Design review: a minibinder for an Lcl C-terminal domain-containing protein

The target is an Lcl C-terminal domain-containing protein from Gammaproteobacteria, and the sequence shown may be a single domain of it. The binder is a 66-residue miniprotein. Every structure and outcome here is a computed prediction, and none comes from a laboratory measurement.

Target sequence: MKHLRKTVAALFCLGVMAGANGQQNCNANLVATAPDSNFEMQDDGTVIHTASGLMWTVCLAGQNYNVAGGTCDGAPLEQSWEQAHLLASTESVGGHTDWRLPNVNELVSILELKCDSPAMNTSIFKGLADVNTLWTSTPTTTDGQGNVVMISSGLPGPNPMTATYPFLLVRKN

Starting binder: MIDLTELPLELGKKVKNKDDIEKVKEVLEKYKDDFDIDFDEEFKGLGAIDAAKLLIVKAMEQAKNQ

Backbone model:
Amino acid sequence: MKHLRKTVAALFCLGVMAGANGQQNCNANLVATAPDSNFEMQDDGTVIHTASGLMWTVCLAGQNYNVAGGTCDGAPLEQSWEQAHLLASTESVGGHTDWRLPNVNELVSILELKCDSPAMNTSIFKGLADVNTLWTSTPTTTDGQGNVVMISSGLPGPNPMTATYPFLLVRKN
Amino acid sequence: MIDLTELPLELGKKVKNKDDIEKVKEVLEKYKDDFDIDFDEEFKGLGAIDAAKLLIVKAMEQAKNQ
């Protein structure tokens, strides 16, 4: 009978999954665009980006910041563009309720562009394992399309507003 | 004055892979009056995604100095 046991596949999956998930690539010859010193962690699930004065959630919407571990627990929510806006308006993080979806320029401003996979400072934004794309609030000139940032590369791009993606939240501090 | 709001969007729209280097050059040409960049010197040996990211970095640096 041709039924192979799935145990061999599980061993290969462990090796592949660990390598794929843990492999941020950073160019040591480039200057960091989002070093730790650009951020002031508040230890309540929020972080201040000092250059802009904006406050960000550390975790993706739908995750919970674990203060004791400094981790983002749980699966992120993946929502349509419209639903991400609605969810942002109802979120409460760090005792704040005036959260919104970042626009594309705000999100680009916190990318770590010396790196890819992700192009983010993962010492600050901790919930990004297996996440390749984040919503922004910036529409395109094409009806029914909004802009995402592909954090795998660090480049923005258009997407149908009906597509579902995770998102970070931002507010004026 | 440079309006750099559109630069990352235009790069992301046009640059799909490392072979799109001419697309980066097209975008840089549109902004040539805003940047003092020798493309052949500063972007030598880069794939298009890395070149696009470097251009975004230079735009961010220029915005800080204004």

The site spans helix, strand and loop. Binder helix 1 lies against target Val104, Asn105, Val108, Asn147 and Pro156. Binder helix 4 meets target Thr33, Leu113 and Leu155, and its Lys53 hydrogen-bonds to the backbone of target Leu113, Cys115 and Ser153. Each candidate changes binder residues in the baseline, the best design so far, and is compared with it.

Candidate 1 changes leucine 9 to methionine and alanine 52 to asparagine. In helix 1, Leu9 rests against target Val104, Asn147 and Pro156, while Ala52 in helix 4 sits on target Leu155. The pair is predicted to impair binding severely and is dropped. No reliable bound arrangement emerges. Methionine is more flexible than leucine, and asparagine brings a larger, polar group to a greasy surface, so either could be responsible.

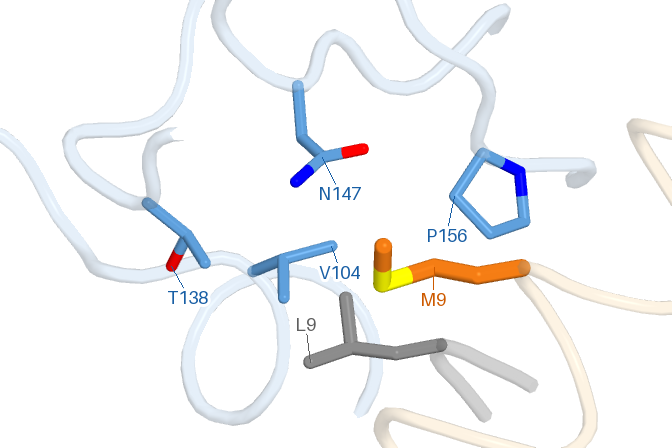
Leucine 9 to methionine near target Val104, Thr138, Asn147 and Pro156, with the old side chain gray, the new one orange and target residues blue. Only one of the repeated predictions is pictured each time, with dashes for its possible hydrogen bonds; the text goes by what most predictions agree on, which may be fewer bonds.

Candidate 2 changes glycine 12 to valine. This helix 1 glycine only grazes target Leu155 and Pro156. The candidate ranks far lower, and the starting design remains the baseline. The binder cannot be placed on the target with confidence. Glycine probably lets the helix approach this strand closely, leaving no room for a branched side chain.

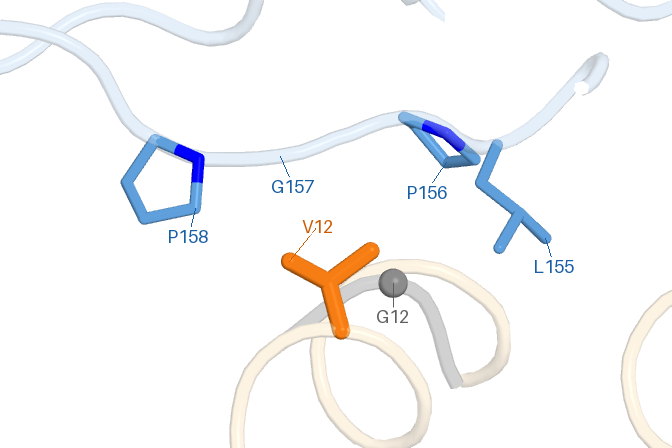
Glycine 12 to valine, with target Leu155, Pro156, Gly157 and Pro158.

Candidate 3 changes isoleucine 56 to leucine and methionine 60 to leucine, both in helix 4. Ile56 presses on target Leu113, and Met60 lightly brushes target Val108, Ser109 and Leu113. Together the changes are expected to hurt, and neither is kept. Each leucine meets the same partners as the residue it replaces, so the contacts do not explain the loss or show which change causes it.

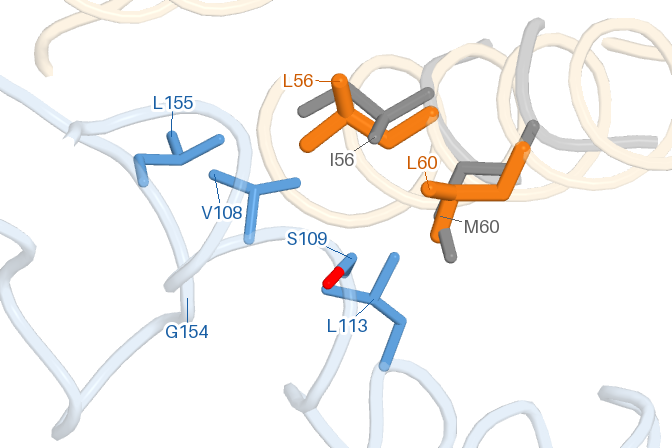
Isoleucine 56 and methionine 60 each changed to leucine, with target Val108, Ser109, Leu113, Gly154 and Leu155.

Candidate 4 changes isoleucine 56 to lysine, again at the contact with target Leu113. This is predicted to destabilize the complex greatly, so the baseline stands. The model finds no dependable pose. The likely problem is a positive charge in a hydrophobic patch, where it would lose contact with water without gaining a partner.

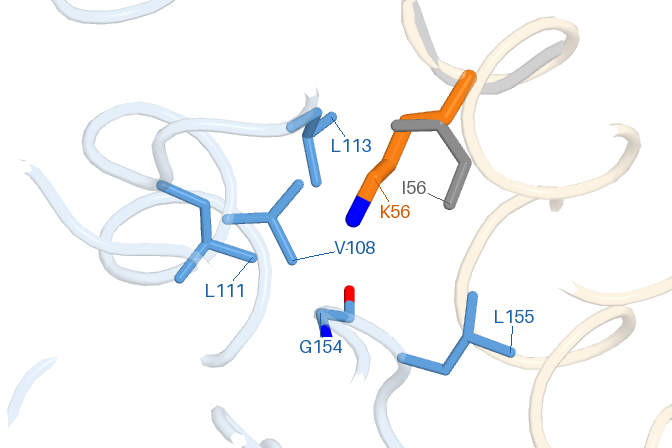
Isoleucine 56 to lysine, overlaid on the baseline's pose, with target Val108, Leu111, Leu113, Gly154 and Leu155.

Candidate 5 changes proline 8 to isoleucine. Pro8 lies in helix 1, against target Val108 and Pro156. The change is predicted to improve binding by a large margin, and this candidate becomes the baseline. Ile8 touches the same target residues, but its larger hydrocarbon side chain plausibly fills the space between them better. It also restores the backbone amide hydrogen that proline lacks, which may steady the helix.

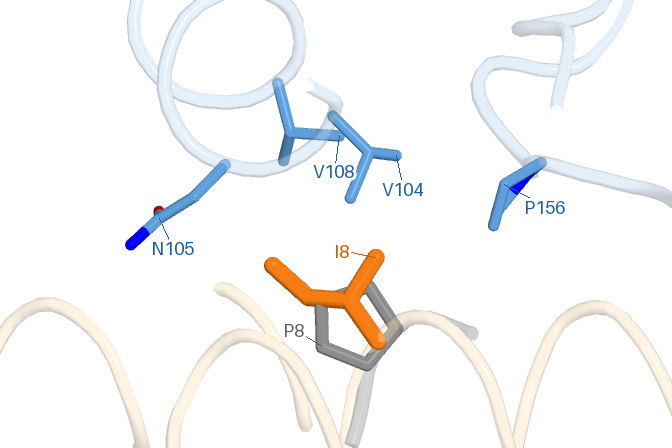
Proline 8 to isoleucine, with target Val104, Asn105, Val108 and Pro156.

Candidate 6 changes leucine 4 to asparagine and isoleucine 56 to tryptophan. Leu4, in helix 1, has only a glancing contact with target Asn105, while Ile56 leans on target Leu113. The result ranks far below the baseline and is set aside. Trp56 spreads over target Val108, Leu113, Gly154, Leu155 and Pro156. Binder Asn4 and Ile2 form backbone hydrogen bonds to target Asn105, Ile8 also meets that residue, and Met1 reaches target Glu106. However, binder Thr5 loses its hydrogen bond to Asn105, and binder Val15 and Ala52 come off target Leu155. The bulky ring may wedge the binder out of position, although the two changes cannot be separated. New contacts need not make up for those they displace.

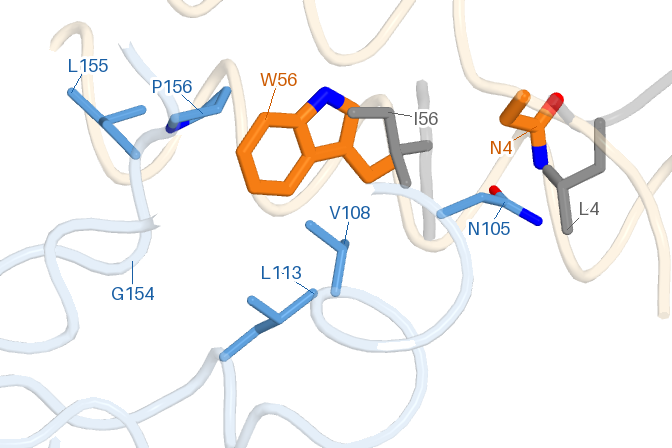
Isoleucine 56 to tryptophan and leucine 4 to asparagine, with target Asn105, Val108, Leu113, Gly154, Leu155 and Pro156.

Candidate 7 changes aspartate 50 to asparagine. From helix 4, Asp50 hydrogen-bonds to target Asn27. Predicted binding is essentially unchanged, and the baseline keeps its aspartate. Asn50 loses the bond and just skims target Asn27 and Leu30. That bond seems to contribute little, perhaps because water can satisfy the same groups.

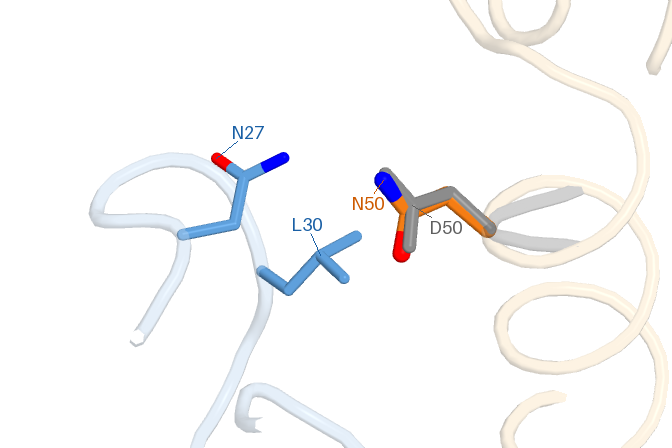
Aspartate 50 to asparagine, with target Asn27 and Leu30.

Candidate 8 changes isoleucine 56 to leucine, this time alone and with Ile8 in place. The isoleucine's partner is still target Leu113. The swap is predicted to impair binding sharply and is not adopted. Leu56 still meets Leu113, but binder Leu9 loses its contact with target Pro156. Leucine and isoleucine have the same size and differ in where they branch, which suggests that exact shape at position 56 affects how helix 1 sits as well. This change may also account for the loss in candidate 3.

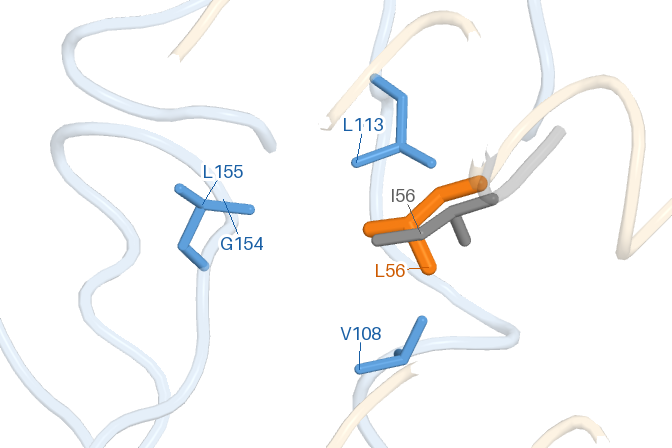
Isoleucine 56 to leucine, with target Val108, Leu113, Gly154 and Leu155.

Candidate 9 changes leucine 54 to alanine and valine 57 to threonine, both in helix 4. Leu54 lies on target Leu30, and Val57 on target Thr33 and Leu113. This pair is predicted to stabilize the complex, and both changes enter the baseline. Ala54 hardly reaches Leu30, and Thr57 keeps Thr33 but leaves Leu113. Binder Leu46 and Asp50 now settle against Leu30, and binder Met60 against Thr33. Binder Lys53 no longer packs against target Ser153, though it keeps its hydrogen bonds. Trimming position 54 may let neighboring residues approach this target loop, and threonine offers a valine-like shape with a hydroxyl beside a partly polar partner. Neither change is tested alone, so the credit is shared.

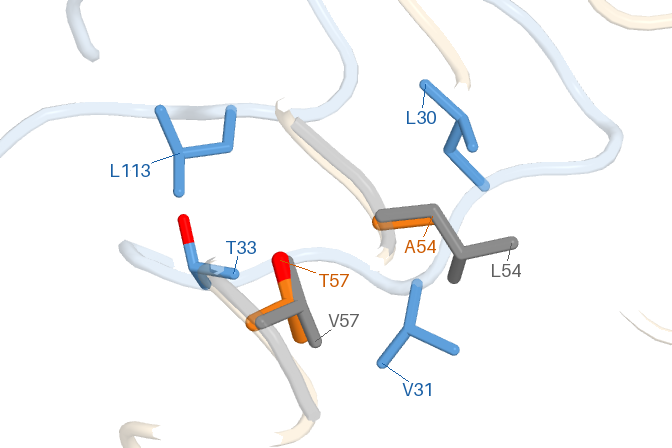
Valine 57 to threonine and leucine 54 to alanine, with target Leu30, Val31, Thr33 and Leu113.

Candidate 10 changes isoleucine 21 to valine in helix 2 and asparagine 65 to lysine at the end of helix 4. Neither original residue has a lasting contact with the target. The candidate ranks about level with the baseline, which is retained. The replacements also stay clear of the target, probably explaining the lack of effect.

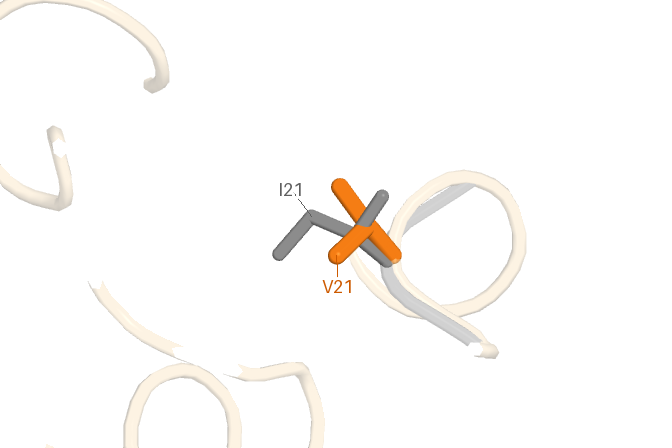
Isoleucine 21 to valine, with no target residue close enough to draw.

Candidate 11 changes asparagine 65 to lysine by itself, at a position outside the interface. It is expected neither to help nor to hurt, and is not carried forward. Lys65 finds no steady partner. This makes it unlikely that candidate 10 hides a gain canceled by a loss.

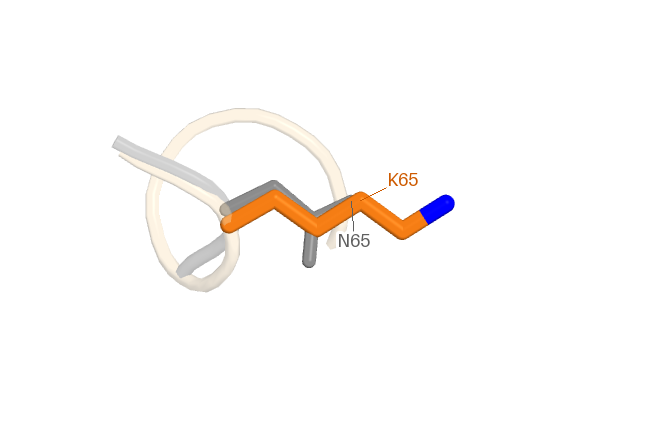
Asparagine 65 to lysine, with no target residue nearby to show.

Candidate 12 changes glycine 47 to asparagine. Gly47 sits in the loop before helix 4 and does not consistently touch the target. The ranking hardly moves, and glycine stays. Asn47 makes no stable contact either. Unlike Gly12, this glycine appears to have room for a side chain.

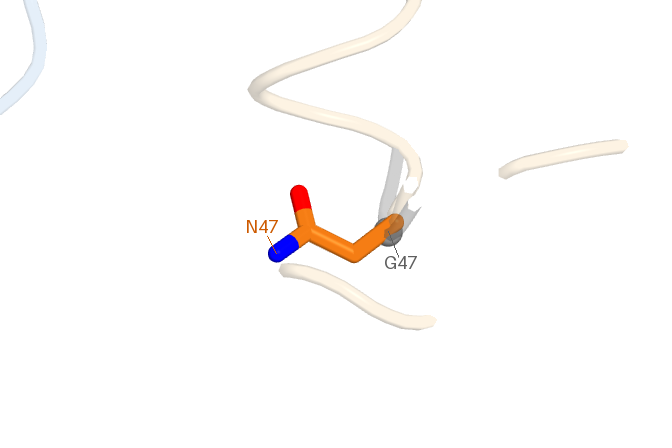
Glycine 47 to asparagine, with no target residue within drawing range.

Candidate 13 changes isoleucine 8 to serine, where the isoleucine lies against target Val108 and Pro156. Serine is predicted to impair binding, so Ile8 remains. Ser8 keeps Pro156 but loses Val108. Target Asn105 also loses its packing with binder Leu4 and its hydrogen bond with binder Thr5. A small polar residue probably underfills this hydrophobic spot and loosens the start of helix 1.

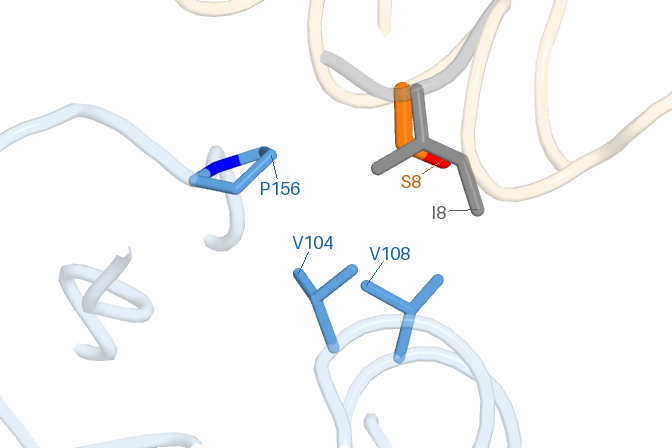
Isoleucine 8 to serine, with target Val104, Val108 and Pro156.

Candidate 14 changes isoleucine 8 to valine and glycine 12 to valine. Ile8 covers target Val108 and Pro156, and Gly12 lies lightly against target Leu155 and Pro156. The combination is expected to hurt badly and is discarded. It yields no trustworthy bound structure. Val12 alone has the same effect in candidate 2, so it is the likely cause, and little can be concluded about Val8.

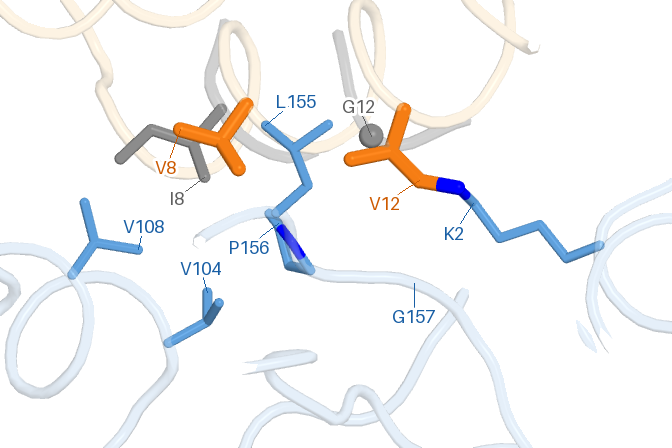
Isoleucine 8 and glycine 12 each changed to valine, with target Val104, Val108, Leu155, Pro156 and Gly157.

Candidate 15 changes aspartate 3 to asparagine in the opening loop and tyrosine 31 to phenylalanine in helix 2. Neither residue regularly engages the target. The complex is predicted to be about as stable as before, and the baseline holds. Asn3 and Phe31 gain no contacts, so the removed charge and hydroxyl seem to matter little here.

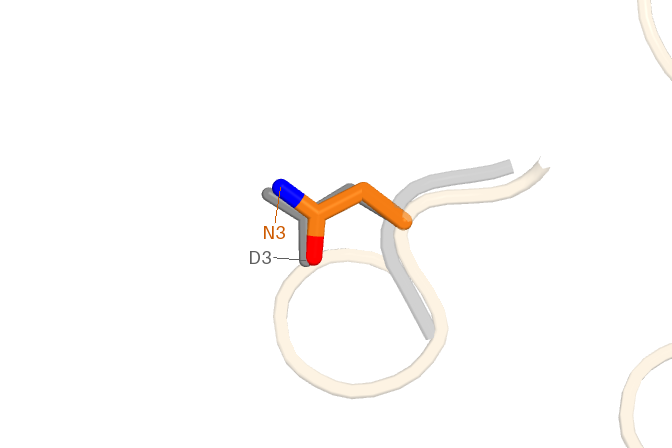
Aspartate 3 to asparagine, with no target residue near enough to appear.

Candidate 16 changes threonine 5 to aspartate and valine 15 to leucine. Thr5 hydrogen-bonds to target Asn105, and Val15, in the loop after helix 1, rests on target Leu155. This candidate ranks lower and is not taken up. Asp5 keeps the hydrogen bond and also packs against Asn105, while Leu15 makes only marginal contact with Leu155. Poorer packing there is a plausible cause, but a cost from the new charge cannot be excluded.

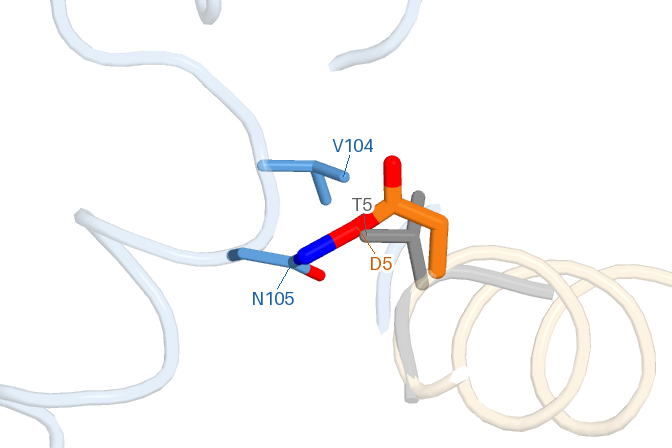
Threonine 5 to aspartate, with target Val104 and Asn105.

Candidate 17 changes tyrosine 31 to histidine, at a helix 2 position with no steady target partner. No appreciable shift in binding is predicted, and tyrosine is kept. His31 likewise stays off the target. Along with Phe31 in candidate 15, this suggests that the choice of ring matters little to the interface.

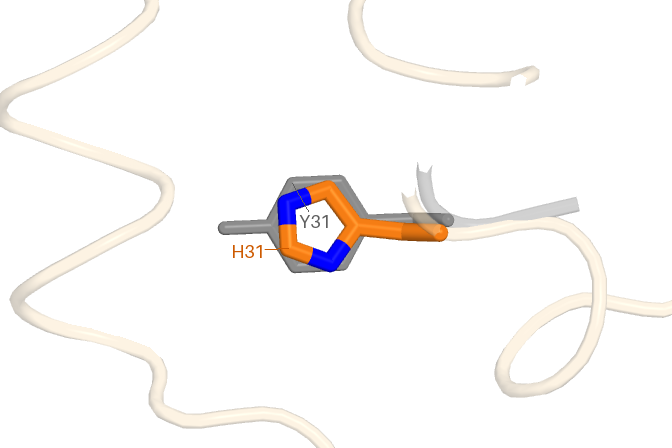
Tyrosine 31 to histidine, with no target residue close enough to show.

Candidate 18 changes lysine 25 to arginine. Lys25, also in helix 2, has no persistent contact with the target. The two designs rank about equally, leaving the baseline as it is. Arg25 preserves the positive charge and picks up no partner, so little effect would be expected.

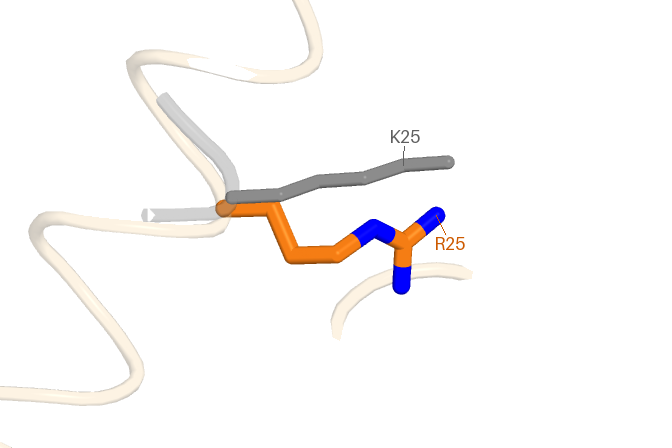
Lysine 25 to arginine, with no target residue in range to draw.

The best design overall is candidate 9, which carries proline 8 to isoleucine, leucine 54 to alanine and valine 57 to threonine. It ranks far higher than the starting binder, and its interface is predicted with confidence.

Final binder: MIDLTELILELGKKVKNKDDIEKVKEVLEKYKDDFDIDFDEEFKGLGAIDAAKALITKAMEQAKNQ

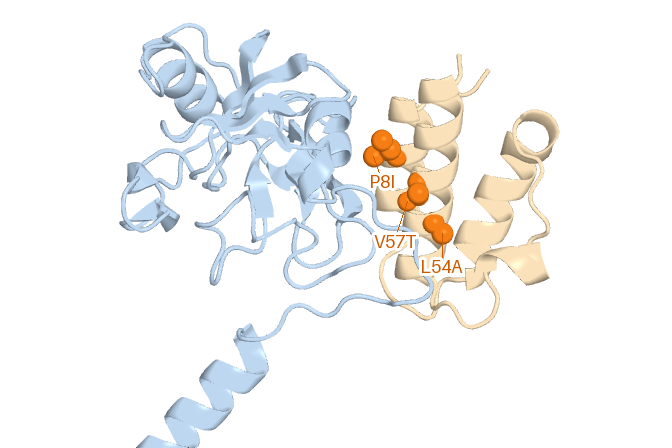
The whole final complex, with the target pale blue, the binder pale orange and the side chains that differ from the start shown as orange spheres.

The predictions favor a binder that fits closely around the target's hydrophobic patch of Val104, Val108, Leu113, Leu155 and Pro156. In helix 1, they favor isoleucine over proline or serine at position 8, and glycine at position 12. In helix 4, they favor isoleucine at position 56, where even leucine ranks far lower, and the pairing of a small Ala54 with Thr57 beside target Leu30 and Thr33.

Binder Leu9, Val15 and Ala52 are sensible to keep as nonpolar residues, as is Thr5 for its hydrogen bond to target Asn105, though each is changed only as part of a pair. Binder Ile49 on target Leu155 and the bonds from binder Lys53 to the target backbone persist in the final model but are untested. The predictions argue against branched bulk at position 12, a small polar residue at 8, and charge or a different shape at 56. They show little preference among the residues tried at position 50 or at the noncontacting positions 3, 21, 25, 31, 47 and 65.